A methionine in a loop, near a strand with an open edge, marks this site on a bacterial TonB C-terminal domain-containing protein. The starting design, a 90-residue minibinder, pairs its first strand with that edge and lays its second helix against the loop.

Target: MTNLALLPMPVPSKVRPYTLVAVFEVDEQGHAKLLHFNESKDASYNKKIRAMLAEIRFRPATKPDGTPVRDTTSIVAEARL

Starting binder: GEKLQFRLTFEQKDPVALRRRAARLSRILREFERQHPEVEAWAEGDVARGTLSIVLRVPASMSDARIEEIHERLYRHILERDPDSPFNPQ

Predicted complex (target, then binder):
């Protein structure tokens, strides 16, 4: 991954302010499946968001004893003035 | 001047882990600010919500190319120094 998962750059001015809320299901190996995100007003930018979200890795959730478990988590990224 | 702010928020529901991770990120981000005095970067922990945030503020006049470079440098800076980073694959 070449970019931090804050938001795909550049963020178009017509999209700002924008808060991306993306929800993933993360398996025991840390592979993430995108369940939902709140789309921006700009369809082209949404395409970039989907591409960026497809590259994100997460640490698996664990039980108190350290055993990995499948779980749901979210990422929130915003750009505003 | 006018600022553009980026915020990335993760879940961390264990309050002990949250405080530990927030403190470590804060130290790492202060180092980043020293290397990049044109930006502000900090961590915020919210125990009530069980969330940890990385915040980056840049001058709104900064070019898109430079903002992208700053994001990439910040990502690598954190990845290299924070073993608990969500960006650190196992």
């Amino acid at each position: 991954m070449t970019n931090l998962a804050l938001l795909p750059m550049p963020v178009p001015s017509k999209v700002r302010p924008y808060t991306l809320v993306a929800v993933f299901e993360v398996d025991e190996q840390g592979h993430a499946k995108l369940l939902h995100f709140n789309e921006s007003k700009d369809a082209s930018y949404n395409k970039k968001i989907r591409a960026m979200l497809a590259e994100i890795r997460f640490r698996p959730a664990t039980k108190p004893d350290g055993t990995p478990v499948r779980d749901t988590t979210s990422i929130v990224a915003e750009a505003r003035l | 001047g006018e600022k553009l702010q980026f915020r990335l928020t993760f879940e961390q529901k264990d309050p002990v882990a949250l405080r530990r991770r927030a403190a470590r990120l804060s130290r790492i981000l202060r180092e980043f600010e020293r290397q990049h005095p044109e930006v502000e970067a900090w961590a915020e922990g919210d125990v009530a919500r069980g969330t940890l945030s990385i915040v980056l503020r840049v001058p709104a006049s900064m070019s898109d190319a430079r903002i992208e470079e700053i994001h990439e440098r910040l990502y690598r800076h954190i990845l290299e120094r924070d073993p608990d980073s969500p960006f650190n694959p196992q």

All structures and outcomes here are computed from models of the interface, not measured. Each round changes one binder residue in the best design so far and is compared with that design.

## Round 1: Leu8 to Val

In the binder's first strand, Leu8 rests on the target's Leu6 and Ile75. What does a smaller hydrophobic residue do?

Prediction: Affinity stays about level, and the starting design stands. Valine keeps Leu6 but loses Ile75, so some shortening seems tolerable.

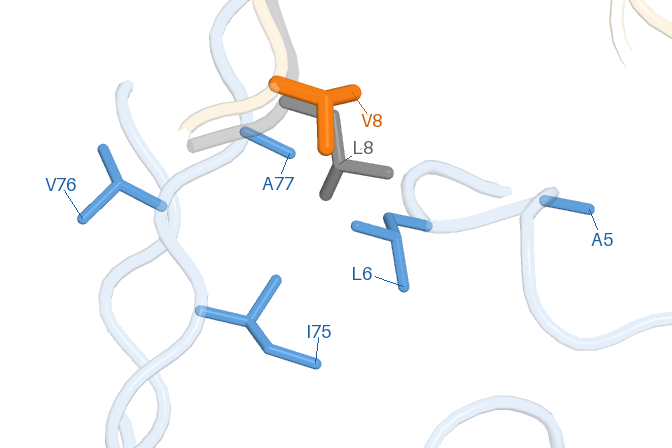
Leu8 to Val near target Leu6 and Ile75, with the old side chain gray, the new one orange and target residues blue. Only one of the repeated predictions is pictured each time, with dashes for its possible hydrogen bonds; the text goes by what most predictions agree on, which may be fewer bonds.

## Round 2: Glu68 to Arg

Glu68, in the second helix, lies against the target's Met9. Does reversing its charge matter?

Prediction: No clear difference emerges. Arginine also meets Met9, suggesting that this contact uses the carbon stem both residues share.

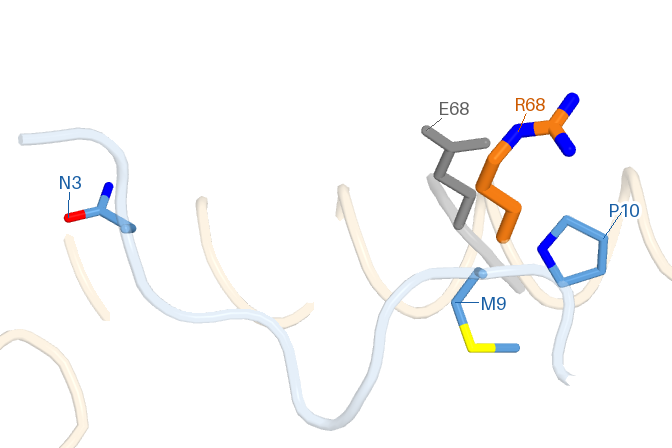
Glu68 to Arg beside target Met9 and Pro10.

## Round 3: Thr9 to Asp

The binder's Thr9 forms a backbone hydrogen bond with the target's Val76. How does aspartate compare?

Prediction: Affinity is expected to fall. The variant's placement is uncertain, but aspartate favors strands less than threonine does and may loosen the pairing.

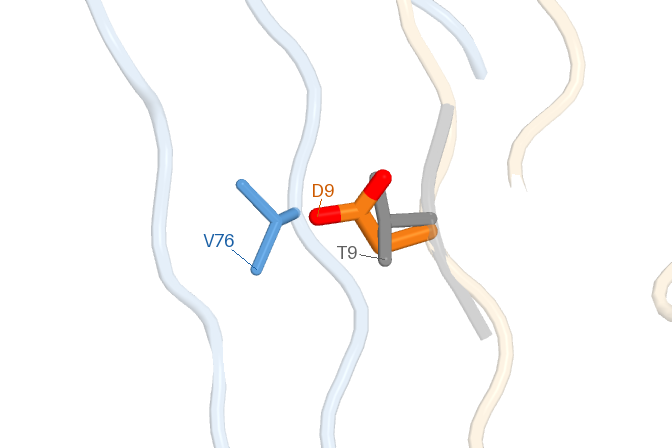
Thr9 to Asp, overlaid on the earlier pose beside target Val76.

## Round 4: Ile67 to Leu

Ile67 touches the target's Met9 from the second helix. What happens when its branch point moves?

Prediction: The two designs are comparable in silico. Leucine keeps the contact, so either hydrophobic shape appears to serve.

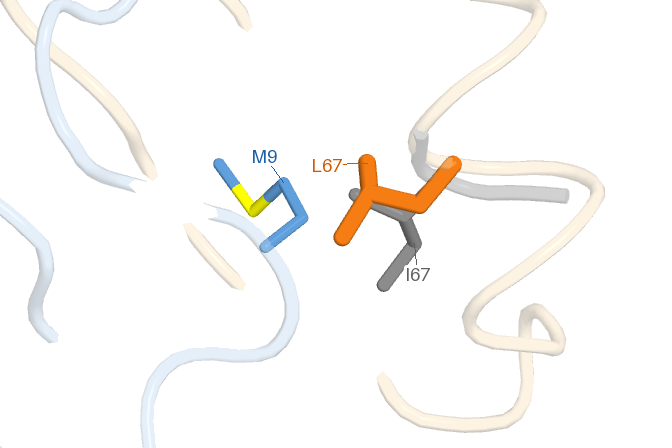
Ile67 to Leu against target Met9.

## Round 5: Asp64 to Arg

Asp64, also in that helix, sits against the target's Pro10. What about a long, positive side chain?

Prediction: This is expected to be a weaker binder. With no reliable pose, length and charge both remain possible causes.

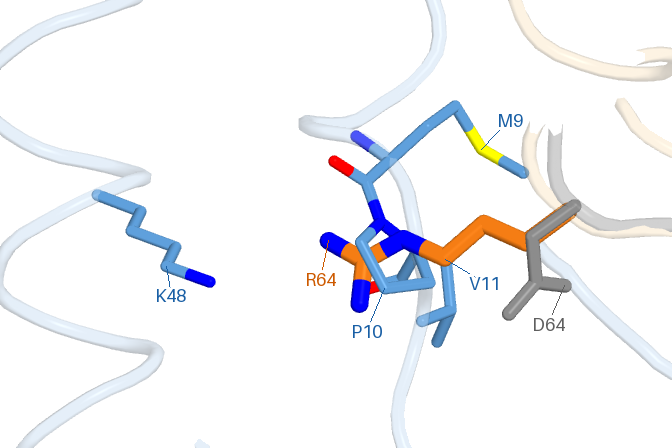
Asp64 to Arg, overlaid on the earlier pose near target Met9, Pro10, Val11 and Lys48.

## Round 6: Lys3 to Asn

Lys3, in the first strand, only grazes the target's Arg80 and Leu81. What does a shorter, neutral residue do?

Prediction: Computed affinity hardly moves, though the pose is uncertain. The lysine probably contributes little.

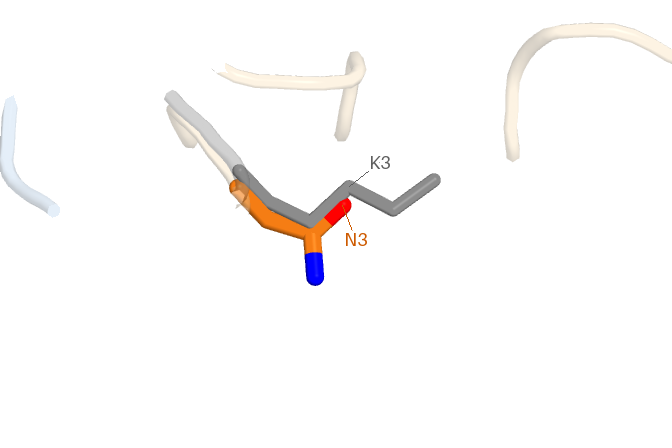
Lys3 to Asn, with no target residue near enough to draw.

## Round 7: Glu72 to Lys

Glu72 brushes the target's Thr2 from the second helix. Does a positive charge make a difference?

Prediction: There is no evident gain or loss. Lysine finds no lasting partner, as might be expected at the interface's rim.

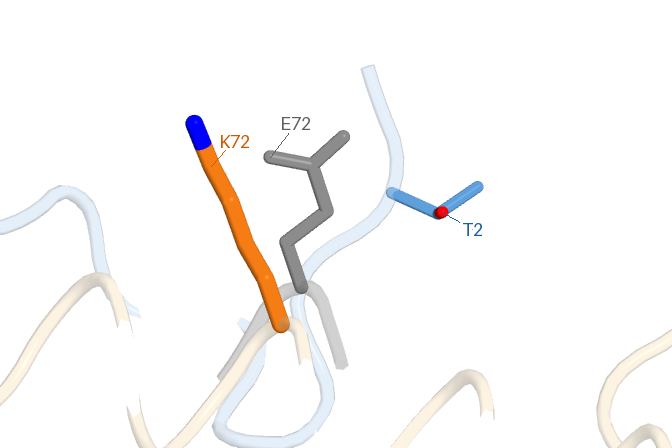
Glu72 to Lys near target Thr2.

## Round 8: Leu8 to Phe

The binder's Leu8 contacts the target's Leu6 and Ile75. How does an aromatic ring fare there?

Prediction: It performs much like leucine in silico. The pose is unsettled, so this only tentatively suggests room for a larger hydrophobic group.

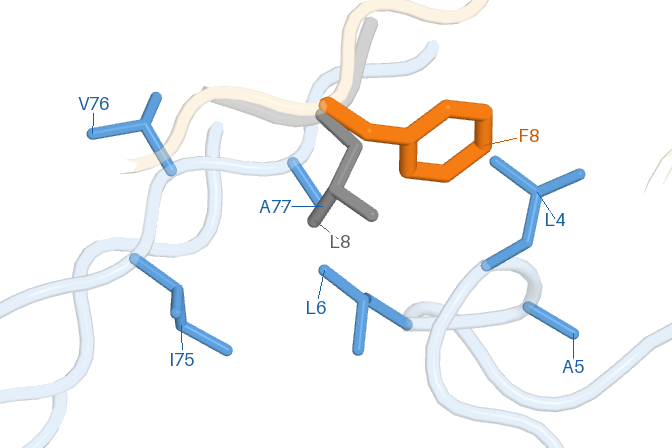
Leu8 to Phe among target Leu4, Ala5, Leu6 and Ile75.

## Round 9: Glu11 to Ser

Glu11, in the first strand, skims the target's Thr72, Thr73 and Ser74. What if it is shortened?

Prediction: Modelled affinity is essentially unchanged. Serine makes no persistent contact, so the glutamate's light touch seems dispensable.

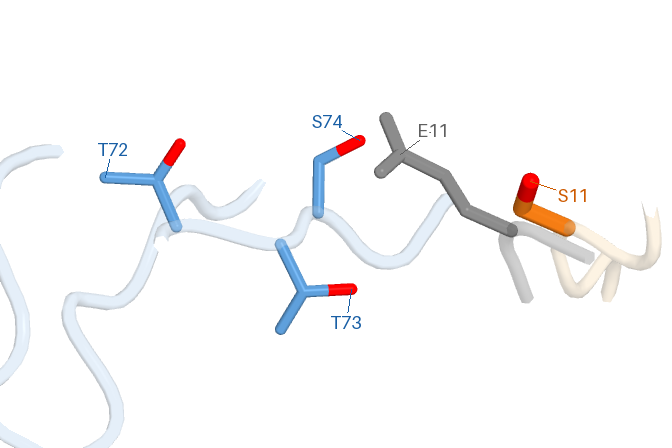
Glu11 to Ser beside target Thr72, Thr73 and Ser74.

## Round 10: Leu8 to Lys

What happens if the binder's Leu8, lying on the target's Leu6 and Ile75, becomes charged?

Prediction: The change is expected to reduce affinity. No dependable pose emerges, but burying a charge among hydrophobic side chains is usually costly.

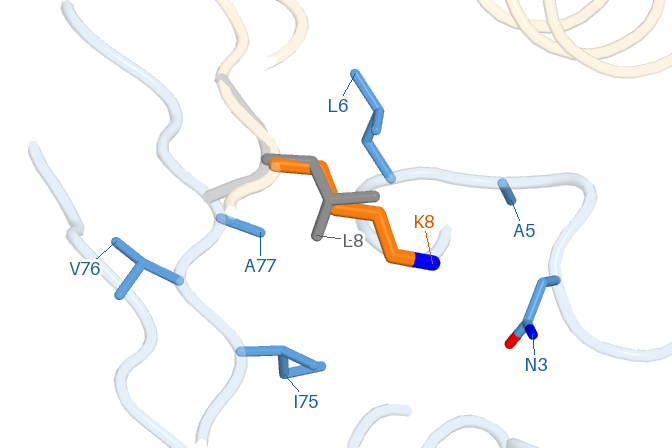
Leu8 to Lys near target Ala5, Leu6 and Ile75.

## Round 11: Asp64 to Met

Asp64 meets the target's Pro10. How does a flexible, nonpolar replacement compare?

Prediction: Methionine underperforms in silico, and its contacts are uncertain. Since it is neutral, positive charge alone cannot explain both losses here.

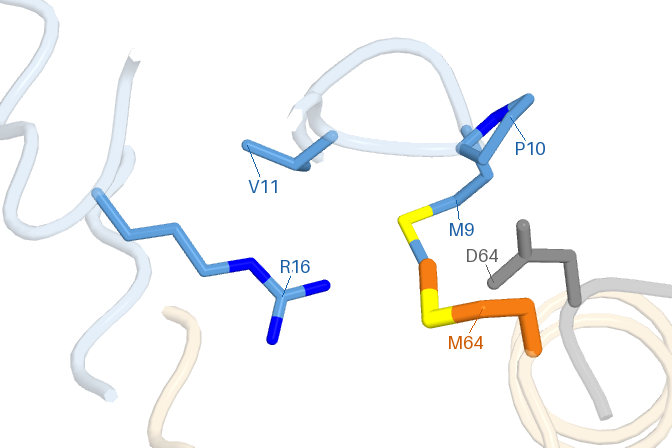
Asp64 to Met near target Met9, Pro10, Val11 and Arg16.

## Round 12: Glu2 to Leu

Glu2, just before the first strand, leans on the target's Leu81. What comes of pairing leucine with leucine?

Prediction: The result is a predicted loss. The model cannot place this variant reliably, leaving the cause open.

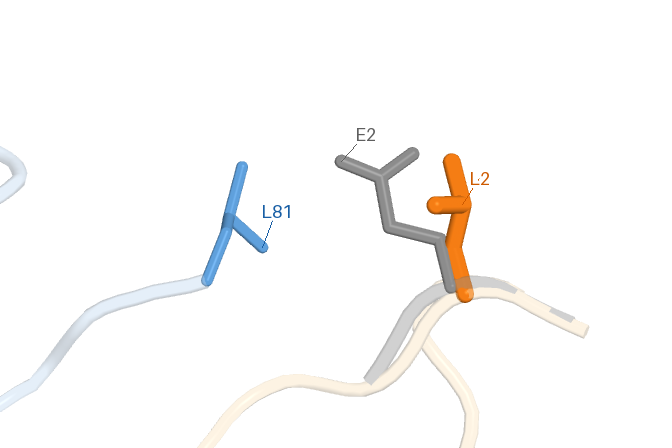
Glu2 to Leu, overlaid on the earlier pose beside target Leu81.

## Round 13: Arg7 to Ile

The binder's Arg7 meets the target's Glu78 through a backbone hydrogen bond, packing and a salt bridge. What does strand-favoring isoleucine do?

Prediction: Predicted affinity falls. The pose is doubtful, but isoleucine cannot form a salt bridge, a plausible reason.

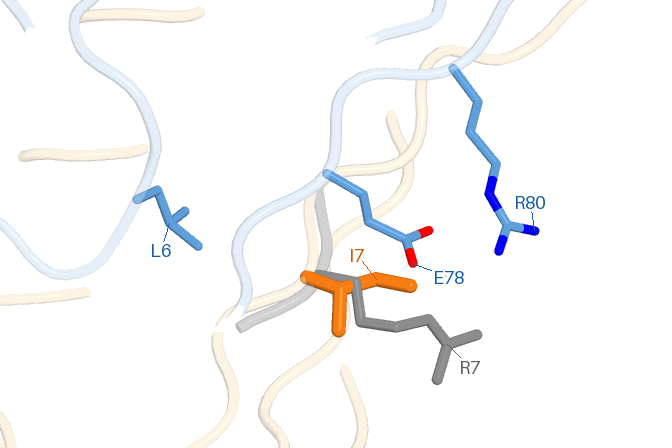
Arg7 to Ile near target Leu6, Glu78 and Arg80.

## Round 14: Gln5 to Asn

The binder's Gln5 shares a backbone hydrogen bond with the target's Arg80. Does a shorter amide matter?

Prediction: Expected affinity holds steady, and the starting design remains the best so far. The bond survives, presumably because it needs only the backbone.

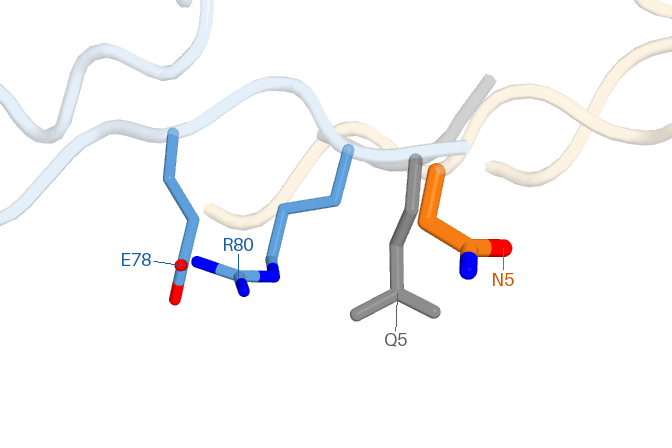
Gln5 to Asn beside target Glu78 and Arg80.

## Round 15: Pro86 to Asn

Pro86, in the binder's tail loop, lightly touches the target's Arg57 and Phe58. What follows from replacing its rigid ring?

Prediction: The change is expected to enhance affinity and is carried forward. Asparagine only grazes the target's Arg59, so contacts do not explain the gain; a freer loop is one possibility.

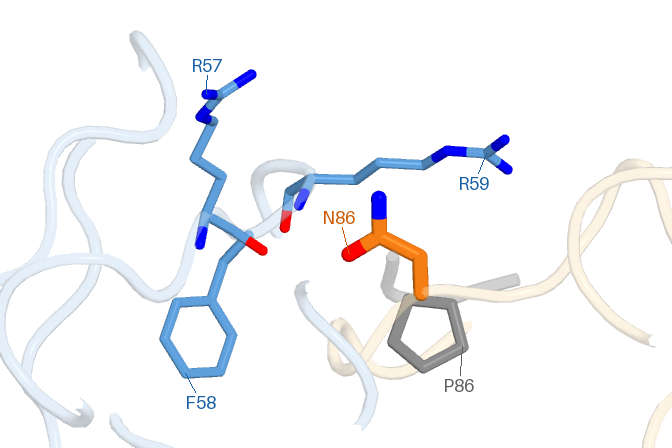
Pro86 to Asn near target Arg57, Phe58 and Arg59.

## Round 16: Leu4 to Trp

The binder's Leu4, in the first strand, rests on the target's Arg80 and Leu81. How does a much larger side chain fare?

Prediction: Predicted affinity rises sharply, making this the best design so far. Tryptophan keeps both contacts and adds the target's Met9, Arg16 and Ala79, while the binder's Glu68 gains a hydrogen bond to the Met9 backbone. The broad ring probably fills space between the target's strand and loop.

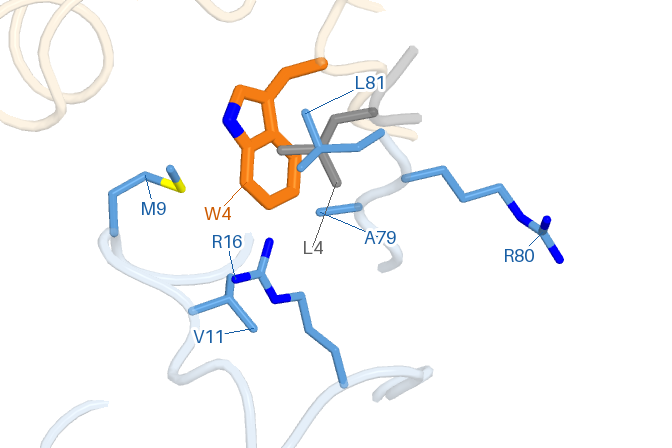
Leu4 to Trp among target Met9, Val11, Arg16, Ala79, Arg80 and Leu81.

## Round 17: Tyr75 to Asn

Tyr75, in the second helix, now covers the target's Thr2, Asn3 and Leu4 and hydrogen-bonds to the Thr2 backbone. What does a small amide do instead?

Prediction: This brings a large predicted gain and is kept. Asparagine touches the target's Leu4 and hydrogen-bonds to its backbone, and the binder's Ile54 now reaches that leucine too. Removing the ring may let the target's N-terminal stretch settle closer.

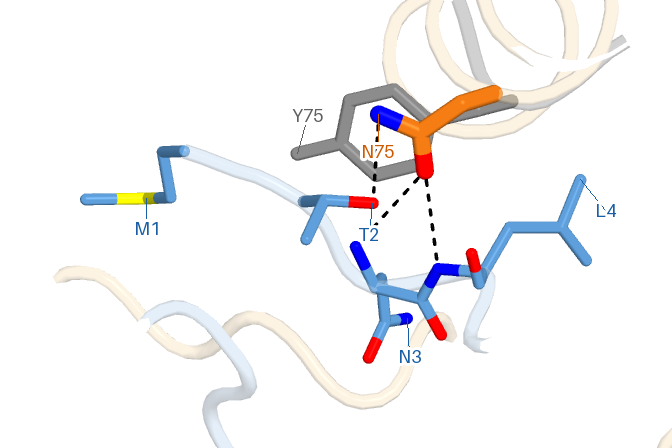
Tyr75 to Asn beside target Met1, Thr2, Asn3 and Leu4.

## Round 18: Asp64 to Leu

Asp64 now contacts the target's Met9 and Pro10. How does leucine suit these nonpolar neighbors?

Prediction: The variant underperforms in silico and is set aside. Leucine keeps both contacts, but the binder's Trp4, Ile54 and Glu68 each lose one. All three replacements tried are larger than aspartate and lack its negative charge, so either property could matter.

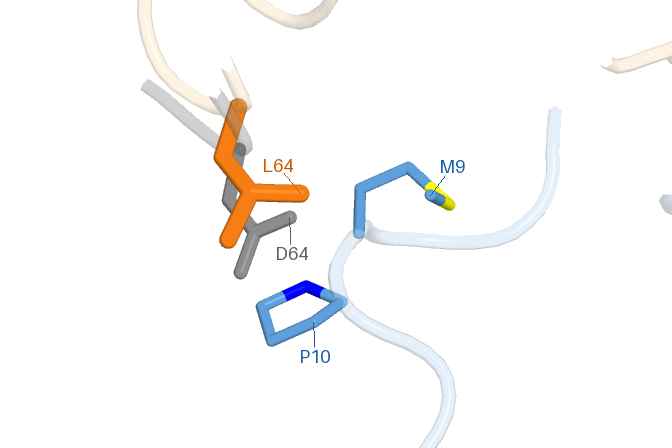
Asp64 to Leu against target Met9 and Pro10.

## Round 19: Leu8 to Gln

The binder's Leu8 now sits among the target's Leu4, Ala5 and Ile75. What about a neutral, polar residue?

Prediction: This is expected to be a much weaker binder and is dropped. Glutamine hydrogen-bonds to the Ala5 backbone but loses Ile75, and the binder's Asn75 loses its hydrogen bond. Valine also lost Ile75, without penalty, so polarity is the likelier problem, as with lysine.

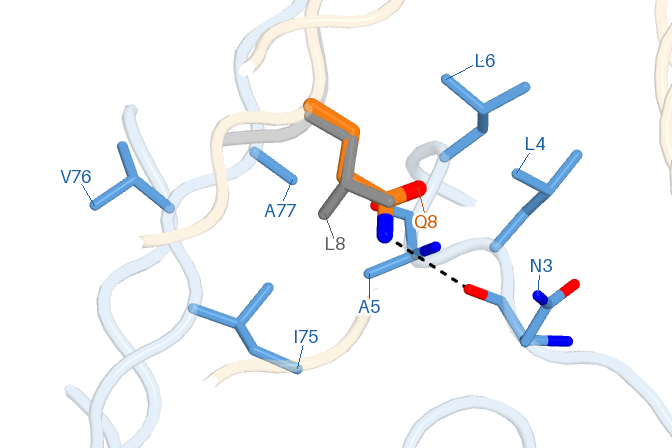
Leu8 to Gln among target Leu4, Ala5, Leu6 and Ile75.

## The resulting design

The best design overall comes from round 17 and combines Pro86 to Asn, Leu4 to Trp and Tyr75 to Asn. It far outperforms the start in silico, and its interface is modelled with confidence.

Final binder: GEKWQFRLTFEQKDPVALRRRAARLSRILREFERQHPEVEAWAEGDVARGTLSIVLRVPASMSDARIEEIHERLNRHILERDPDSNFNPQ

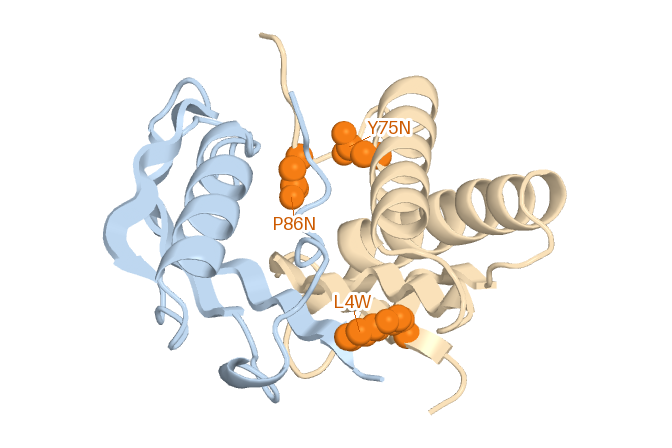
The final complex, with the target pale blue, the binder pale orange and the changed side chains as orange spheres.

## What this target wants

The predictions favor a strand paired with the target's Val76, Glu78 and Arg80 through the backbones of binder positions 9, 7 and 5. Threonine at 9 and arginine at 7 are preferred over aspartate and isoleucine, respectively. On that strand, the models favor tryptophan at 4, reaching the target's Met9 and Arg16, and a hydrophobic residue at 8.

Around the target's Met9, binder Phe6, Ile67 and Glu68 supply packing, with leucine tolerated at 67. The target's Leu4 is best met by a small amide at binder position 75, alongside hydrophobic Ile54, Leu74 and Ile78. In the tail, asparagine is favored over proline at 86.

The predictions argue against polar or charged residues at binder position 8, larger replacements for Asp64 and leucine in place of Glu2. The changes tried at peripheral positions 3, 11 and 72 make little computed difference.